The target is the flagellar secretion chaperone FliS from Alphaproteobacteria, or possibly one domain of it. The site is a largely helical surface, engaged here by a three-helix minibinder of 63 residues.

Target sequence: MVNSQYIDAYKKTEQSSNSVISSHEIVRTLMKELVNSMEKIVLDIQDERKRKQDNFLPYNALEEKYARQKSKNLSKSLSIIYGLQTSLDFEKALDIANNLFQLYEYCRHEIIRGFSQKIENGIIKAIDVINQIMEGWQEIPSLEK

Starting binder: METPKEKSKRYKKEAKELKEEYKKTGDEEKLKEAMNAHLKGIAYKAKDNGDYEIFEILMKPFE

Co-folded model of the target and the binder:
Amino acid sequence: MVNSQYIDAYKKTEQSSNSVISSHEIVRTLMKELVNSMEKIVLDIQDERKRKQDNFLPYNALEEKYARQKSKNLSKSLSIIYGLQTSLDFEKALDIANNLFQLYEYCRHEIIRGFSQKIENGIIKAIDVINQIMEGWQEIPSLEK
Amino acid sequence: METPKEKSKRYKKEAKELKEEYKKTGDEEKLKEAMNAHLKGIAYKAKDNGDYEIFEILMKPFE
């Protein structure tokens, strides 16, 4: 049994580097980016409501730019939700994984509905719930310090 | 009789205490319990706000 110490040290270093830092930081970053993207959708909805009240900005080129910008935030939000759902470990945390999967489904539905109907209420509720989850998530890796 | 607001605060406090226990012992079961309690806390906050769809989503697996 030659060099068993070196093999064990290599496995610990690689596992610690990959499984703890990258997994936690990726999920945390995705949640922050999701909130940012949803907040931009909310602001776009509110801004469009104000512009309709003014009745003074019917530029086709300007509307096309806003439409592309709004679609970008929608696409980003949906991509992040897909990534969060596919990152769930149903074998290790079955009950929690199922709760989170269904909650992400709620977020997806409310983002699509709010974007389509220009009603931000459900998106705001989704943002609040994701922020509450991040509060608990931030405390999980304290033993890693 | 405990209101939804009071249940939310109690579960979030429980989650924090369980997480501190996980920090001290490394007991992975305590981490799982802490995450469950945290989700229950979020669920009851949603109930207090009248968001029953979110409440039912988060509480369904615990029934």
């Amino acid at each position: 049994m030659v060099n068993s110490q070196y093999i064990d040290a290599y496995k610990k270093t690689e596992q610690s580097s990959n499984s703890v830092i990258s997994s936690h930081e990726i999920v945390r970053t995705l949640m922050k980016e999701l909130v940012n993207s949803m907040e931009k959708i909310v602001l776009d909805i509110q801004d469009e409501r104000k512009r309709k009240q003014d009745n003074f900005l019917p530029y086709n080129a300007l509307e096309e730019k806003y439409a592309r910008q709004k679609s970008k935030n929608l696409s980003k939000s949906l991509s992040i939700i897909y990534g969060l759902q596919t990152s769930l470990d149903f074998e290790k945390a079955l009950d929690i994984a199922n709760n989170l999967f269904q909650l992400y489904e709620y977020c997806r539905h409310e983002i699509i509905r709010g974007f389509s109907q220009k009603i931000e209420n459900g998106i705001i509720k989704a943002i609040d719930v994701i922020n509450q989850i991040m509060e608990g998530w931030q405390e999980i890796p304290s033993l890693e310090k | 009789m405990e209101t939804p607001k009071e249940k939310s605060k109690r579960y979030k406090k429980e989650a924090k205490e369980l997480k501190e226990e996980y920090k001290k012992t490394g007991d992975e079961e305590k981490l799982k319990e802490a995450m469950n309690a945290h989700l229950k806390g979020i669920a009851y906050k949603a109930k207090d706000n009248g968001d029953y769809e979110i409440f039912e989503i988060l509480m369904k697996p615990f029934e």

The site spans target residues A93 to E110 and K125 to about P141, with hydrophobic side chains such as I96, Y106, V129, I133 and I140 set among polar and charged ones. All structures and binding effects described here are computed, not measured. Edits always refer to the binder, and each mutant is built from and compared with the template, the best design so far.

The first mutant combines K19E, H38F and P61I. In the template, K19 forms a salt bridge with target E139, hydrogen-bonds to the G136 backbone and rests against E139 and I140. H38 contacts target G136 and hydrogen-bonds to the Q132 backbone, while P61 touches target N99. The mutant ranks lower, with no reliable binding pose. Acid placed near target E139 and the loss of the histidine's hydrogen bond are plausible costs, but the edits cannot be separated.

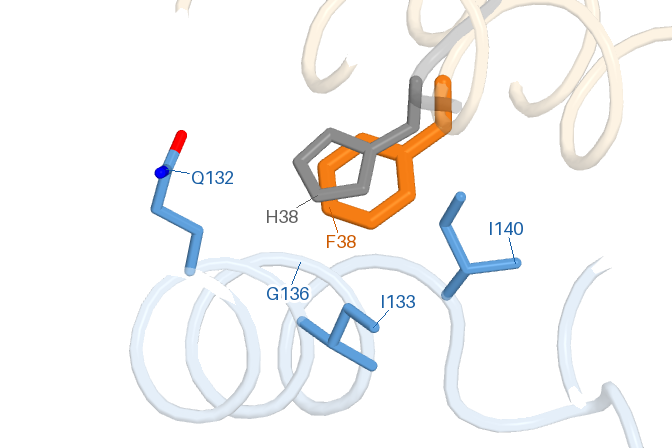
H38F near target Q132, I133, G136 and I140, with the old side chain gray, the new one orange and target residues blue. These views use one predicted model apiece and draw its polar contacts as dashes; the discussion ignores those that don't recur across predictions.

I54T changes a helix 3 residue that lies against target Y106 and V129. Predicted affinity falls, and the complex is no longer modelled with confidence. Threonine keeps the branched shape but is smaller and more polar, so it probably covers this hydrophobic patch less well.

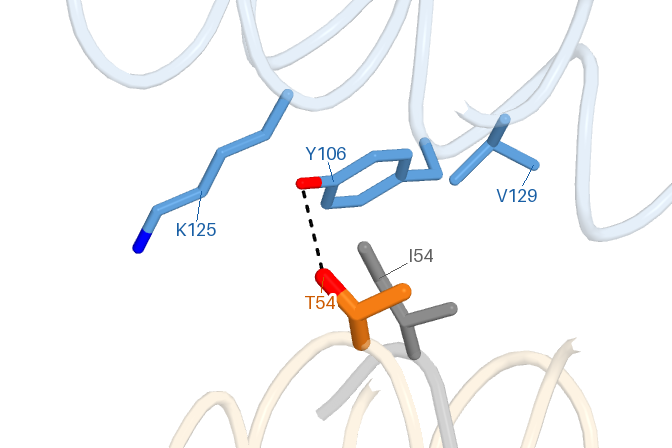
I54T with target Y106, K125 and V129.

I54Q puts glutamine in place of the same isoleucine, beside target Y106 and V129. This mutant comes out behind in the prediction and has no dependable pose. Both results suggest that the patch prefers a nonpolar partner.

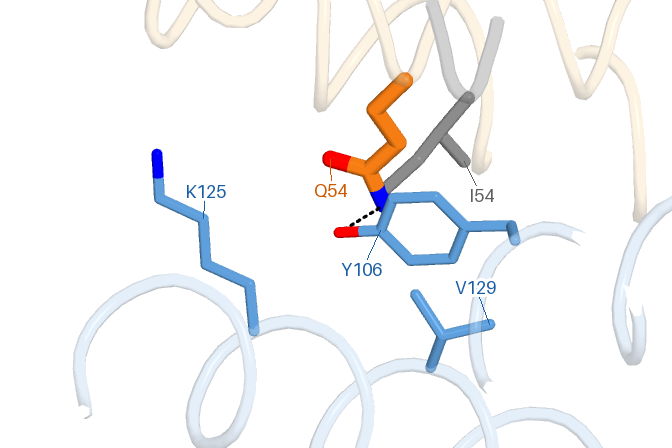
I54Q with target Y106, K125 and V129.

K23Y, M35L and I57N alter one residue in each helix. K23 touches target L143, M35 meets I96 and I140, and I57 lies on Q102 and Y106. The predicted effect is negative, and the binder's placement becomes uncertain. Asparagine may suit the Y106 ring poorly, although either other edit could contribute.

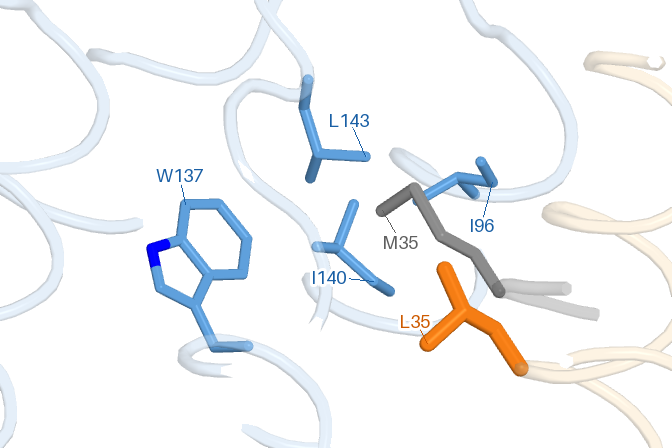
M35L with target I96, W137, I140 and L143.

I42W replaces a helix 2 residue that sits against target Q132 and I133. The edit is expected to reduce affinity, and no convincing complex emerges. The indole ring is probably too large for the space between the helices.

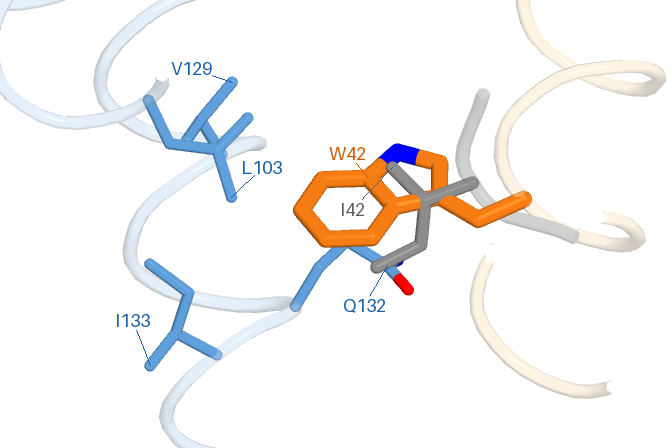
I42W with target L103, V129, Q132 and I133.

D51L, I57V and L58F are made together. Loop residue D51 forms a salt bridge with target K125, I57 contacts Q102 and Y106, and L58 has a backbone hydrogen bond to N99. The mutant ranks lower and lacks a trustworthy pose. Leucine cannot keep the charge pair, but altered packing along helix 3 may matter as much.

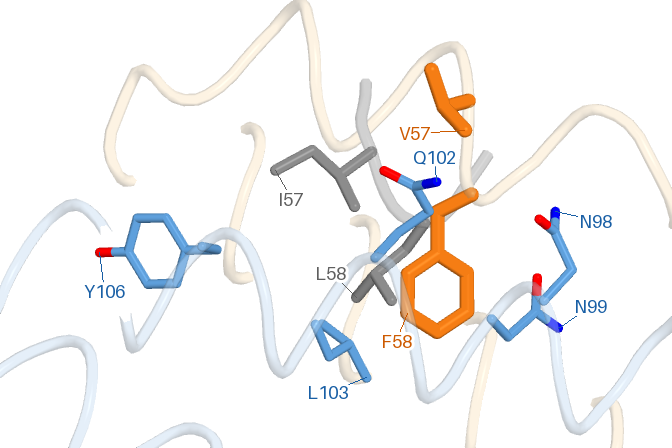
L58F and I57V with target N98, N99, Q102, L103 and Y106.

K19F exchanges the helix 1 lysine that pairs with target E139, touches I140 and bonds to the G136 backbone. Predicted affinity rises sharply, and this mutant becomes the template. F19 lies against target G136 and E139. Glycine has no side chain and leaves a flat spot on a helix, which an aromatic ring can cover. That fit apparently outweighs the lost polar bonds and a new approach of binder E20 to the like-charged target E139.

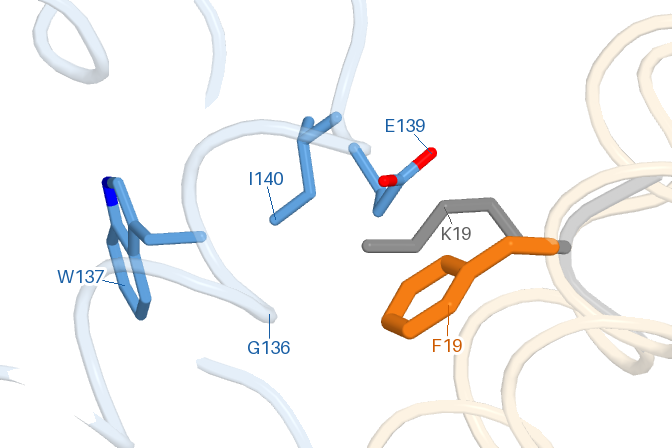
K19F with target G136, W137, E139 and I140.

I42T shortens the side chain facing target Q132 and I133. It comes out ahead in the prediction and is carried forward. T42 contacts only Q132, while binder L39 now reaches target I133. A smaller residue may let helix 2 settle more closely, which would also fit the tryptophan result.

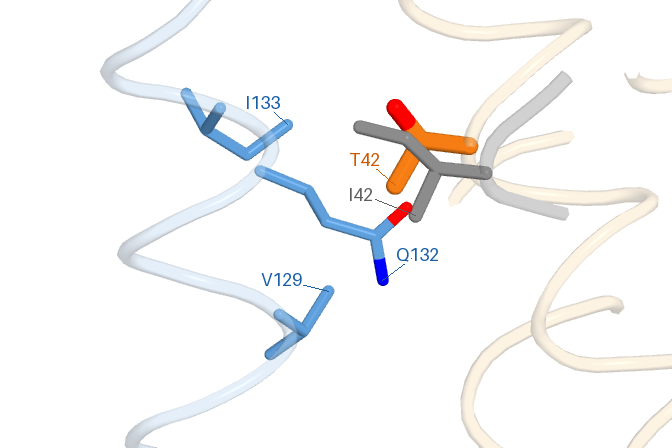
I42T with target V129, Q132 and I133.

The next mutant carries F19A, E53D and I54M. F19 covers target G136 and E139, E53 touches Y106 near the like-charged E110, and I54 contacts Y106 and V129. The predicted effect is strongly negative, leaving the binding mode unresolved. Removing the ring is a likely cost, although the helix 3 edits may share responsibility.

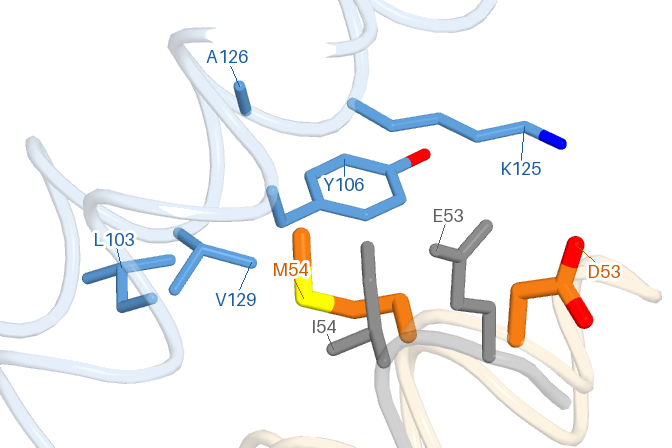
I54M and E53D with target L103, Y106, K125, A126 and V129.

T42D substitutes the threonine resting on target Q132. The mutant ranks far lower, and no pose is credible. Small size is evidently not enough: aspartate probably pays heavily for burying a charge near target V129 and I133.

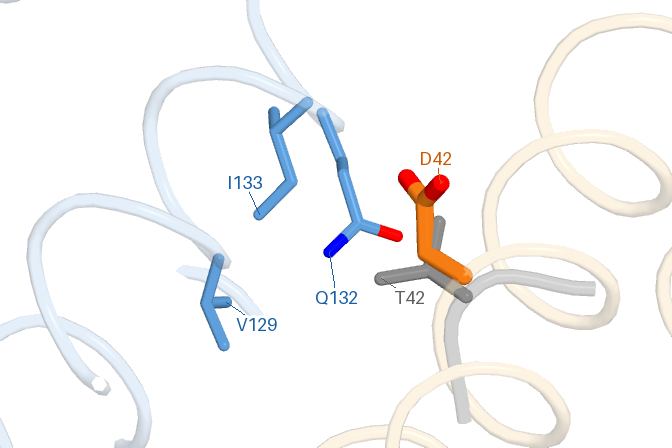
T42D with target V129, Q132 and I133.

K12Q, H38Q and I57S follow. K12 hydrogen-bonds to target Q132, and H38 bonds to the Q132 and G136 backbones while touching E135 and G136. I57 lies on target Q102, L103 and Y106, with a backbone hydrogen bond to N99. Predicted affinity falls steeply, with no well-defined complex. Serine would leave much of the I57 patch uncovered, but no edit is isolated.

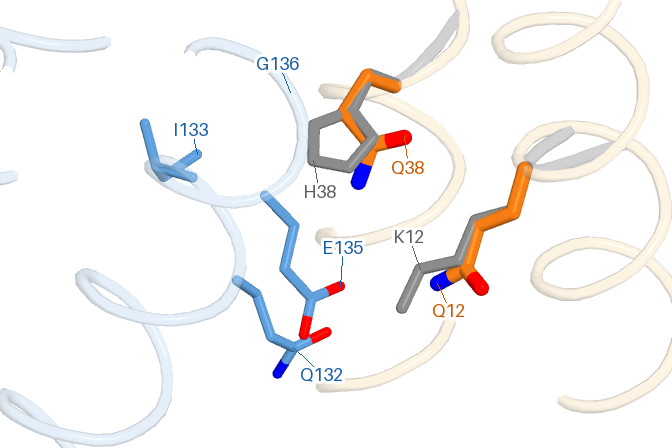
H38Q and K12Q, laid onto the earlier design's pose, with target Q132, I133, E135 and G136.

E28S, M35Q and N36D all lie in helix 2. E28 has no persistent target contact, M35 sits against target L94, I96 and W137, and N36 only grazes L94 and I96. The mutant comes out far behind in the prediction and cannot be placed reliably. Added polarity and charge may be unwelcome at this hydrophobic cluster.

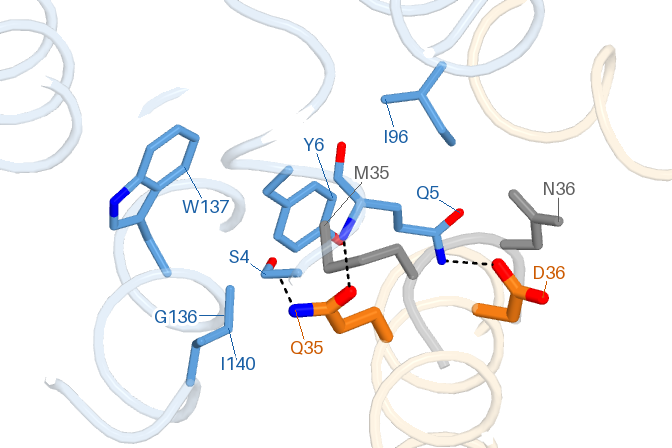
M35Q and N36D with target S4, Q5, Y6, I96, G136, W137 and I140.

K12M edits the helix 1 lysine that hydrogen-bonds to target Q132. It is expected to reduce affinity greatly, and the pose is uncertain. Methionine has a similar length but no amino group, which suggests that the hydrogen bond or the positive charge matters.

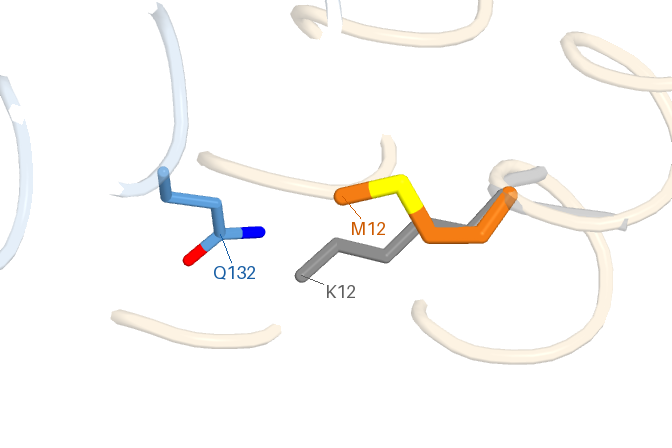
K12M with target Q132.

L31I, N36H and N49K are spread along helix 2. L31 contacts target L94 and I140, N36 brushes L94 and I96, and N49 has no stable partner on the target. The predicted effect is positive, and all three edits enter the template. I31 keeps only the I140 contact, H36 hydrogen-bonds to the target L94 backbone, and K49 forms a salt bridge with target D128.

Elsewhere, binder M35 gains target G136 and I140, binder E63 makes a backbone bond with target D95, and binder E20 moves away from target E139. Binder L39 and L58 lose their contacts with target N99. The new polar links may secure both ends of the helix, but credit belongs to the set.

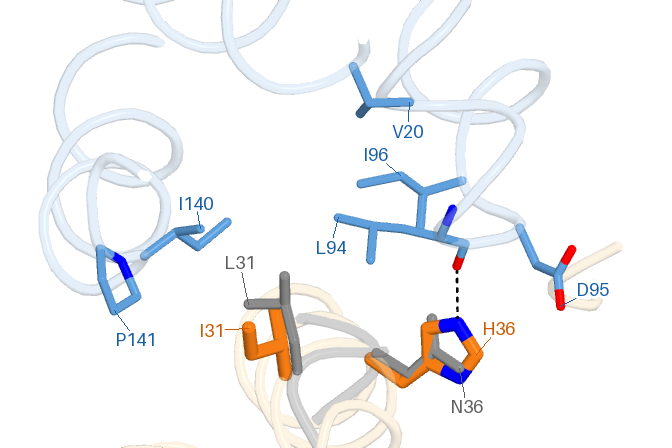
L31I and N36H with target V20, L94, D95, I96, I140 and P141.

I57M changes the residue that covers target Q102, L103 and Y106 and makes a backbone bond to N99. The mutant ranks much lower. M57 keeps the packing partners but loses that bond. Binder K60 also loses its backbone bond to target N99, and binder K32 its salt bridge with target D95. In addition, binder H36 switches from the target L94 backbone to that of D95, binder M35 gains target I96, and binder E20 again nears target E139. The longer, unbranched side chain may shift the binder enough to disturb distant contacts.

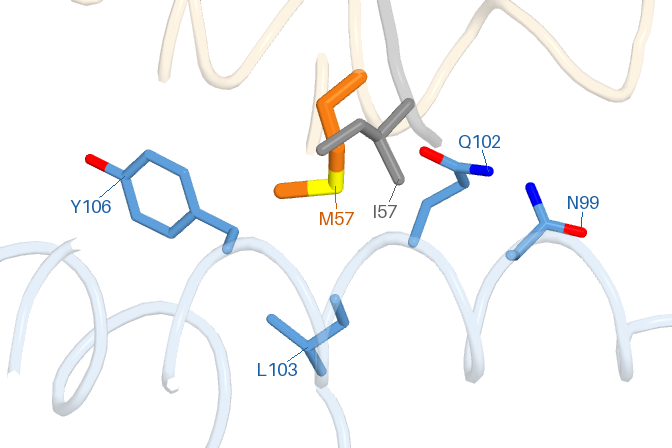
I57M with target N99, Q102, L103 and Y106.

K45R replaces a helix 2 lysine lying against target Q132. Predicted affinity is essentially unchanged, so the template keeps lysine. R45 retains the contact and adds a salt bridge with target D128. This may add little because binder K49 already pairs with that aspartate.

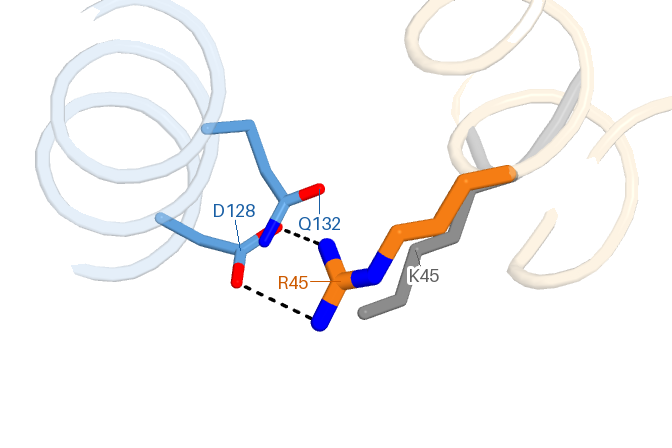
K45R with target D128 and Q132.

Another mutant combines I31L, K49E and K60R. I31 touches target I140, K49 pairs with D128, and loop residue K60 has a backbone bond to N99. The combination is expected to reduce affinity markedly. L31 scarcely reaches I140, E49 sits near the like-charged D128, and R60 has no lasting contact. Binder K32 loses target L94 and D95, binder M35 loses target L94, and binder E20 approaches target E139. New contacts from binder K45 to target D128 and binder L39 to target N99 do not compensate. The charge reversal is a plausible cause, though it is not tested alone.

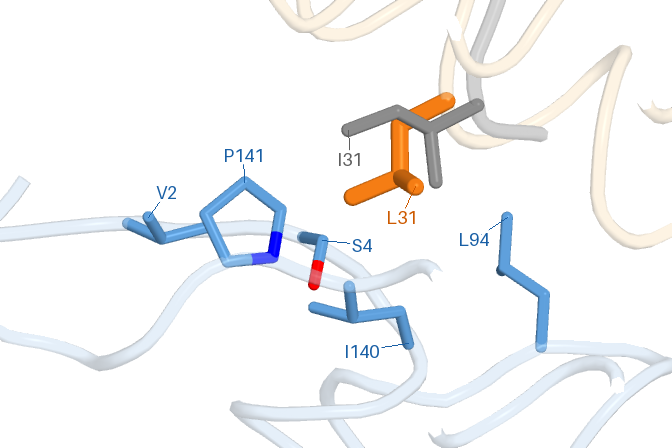
I31L with target V2, S4, L94, I140 and P141.

The best design carries K19F, L31I, N36H, I42T and N49K. It ranks far above the starting binder, and its interface is predicted with confidence.

Final binder: METPKEKSKRYKKEAKELFEEYKKTGDEEKIKEAMHAHLKGTAYKAKDKGDYEIFEILMKPFE

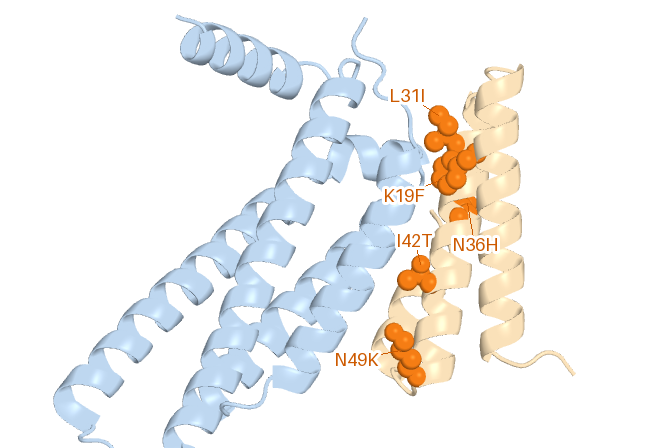
The final complex, with the target pale blue, the binder pale orange and side chains that differ from the start as orange spheres.

The predictions favor a binder with an aromatic ring at position 19 over target G136, a small uncharged residue at 42 against target Q132, and isoleucine at 54 and 57 around target Y106. They also favor lysine at 12, which bonds to target Q132. With evidence only from combined edits, they support I31 and M35 near target I140, histidines at 36 and 38 to bond with the target backbone, and K49 and D51 opposite target D128 and K125. They disfavor great bulk or negative charge at 42, polar residues at 54, and methionine at 12 or 57. Acidic residues facing target D128 or E139 also appear unfavorable, while an extra salt bridge to an already paired charge brings no clear predicted gain.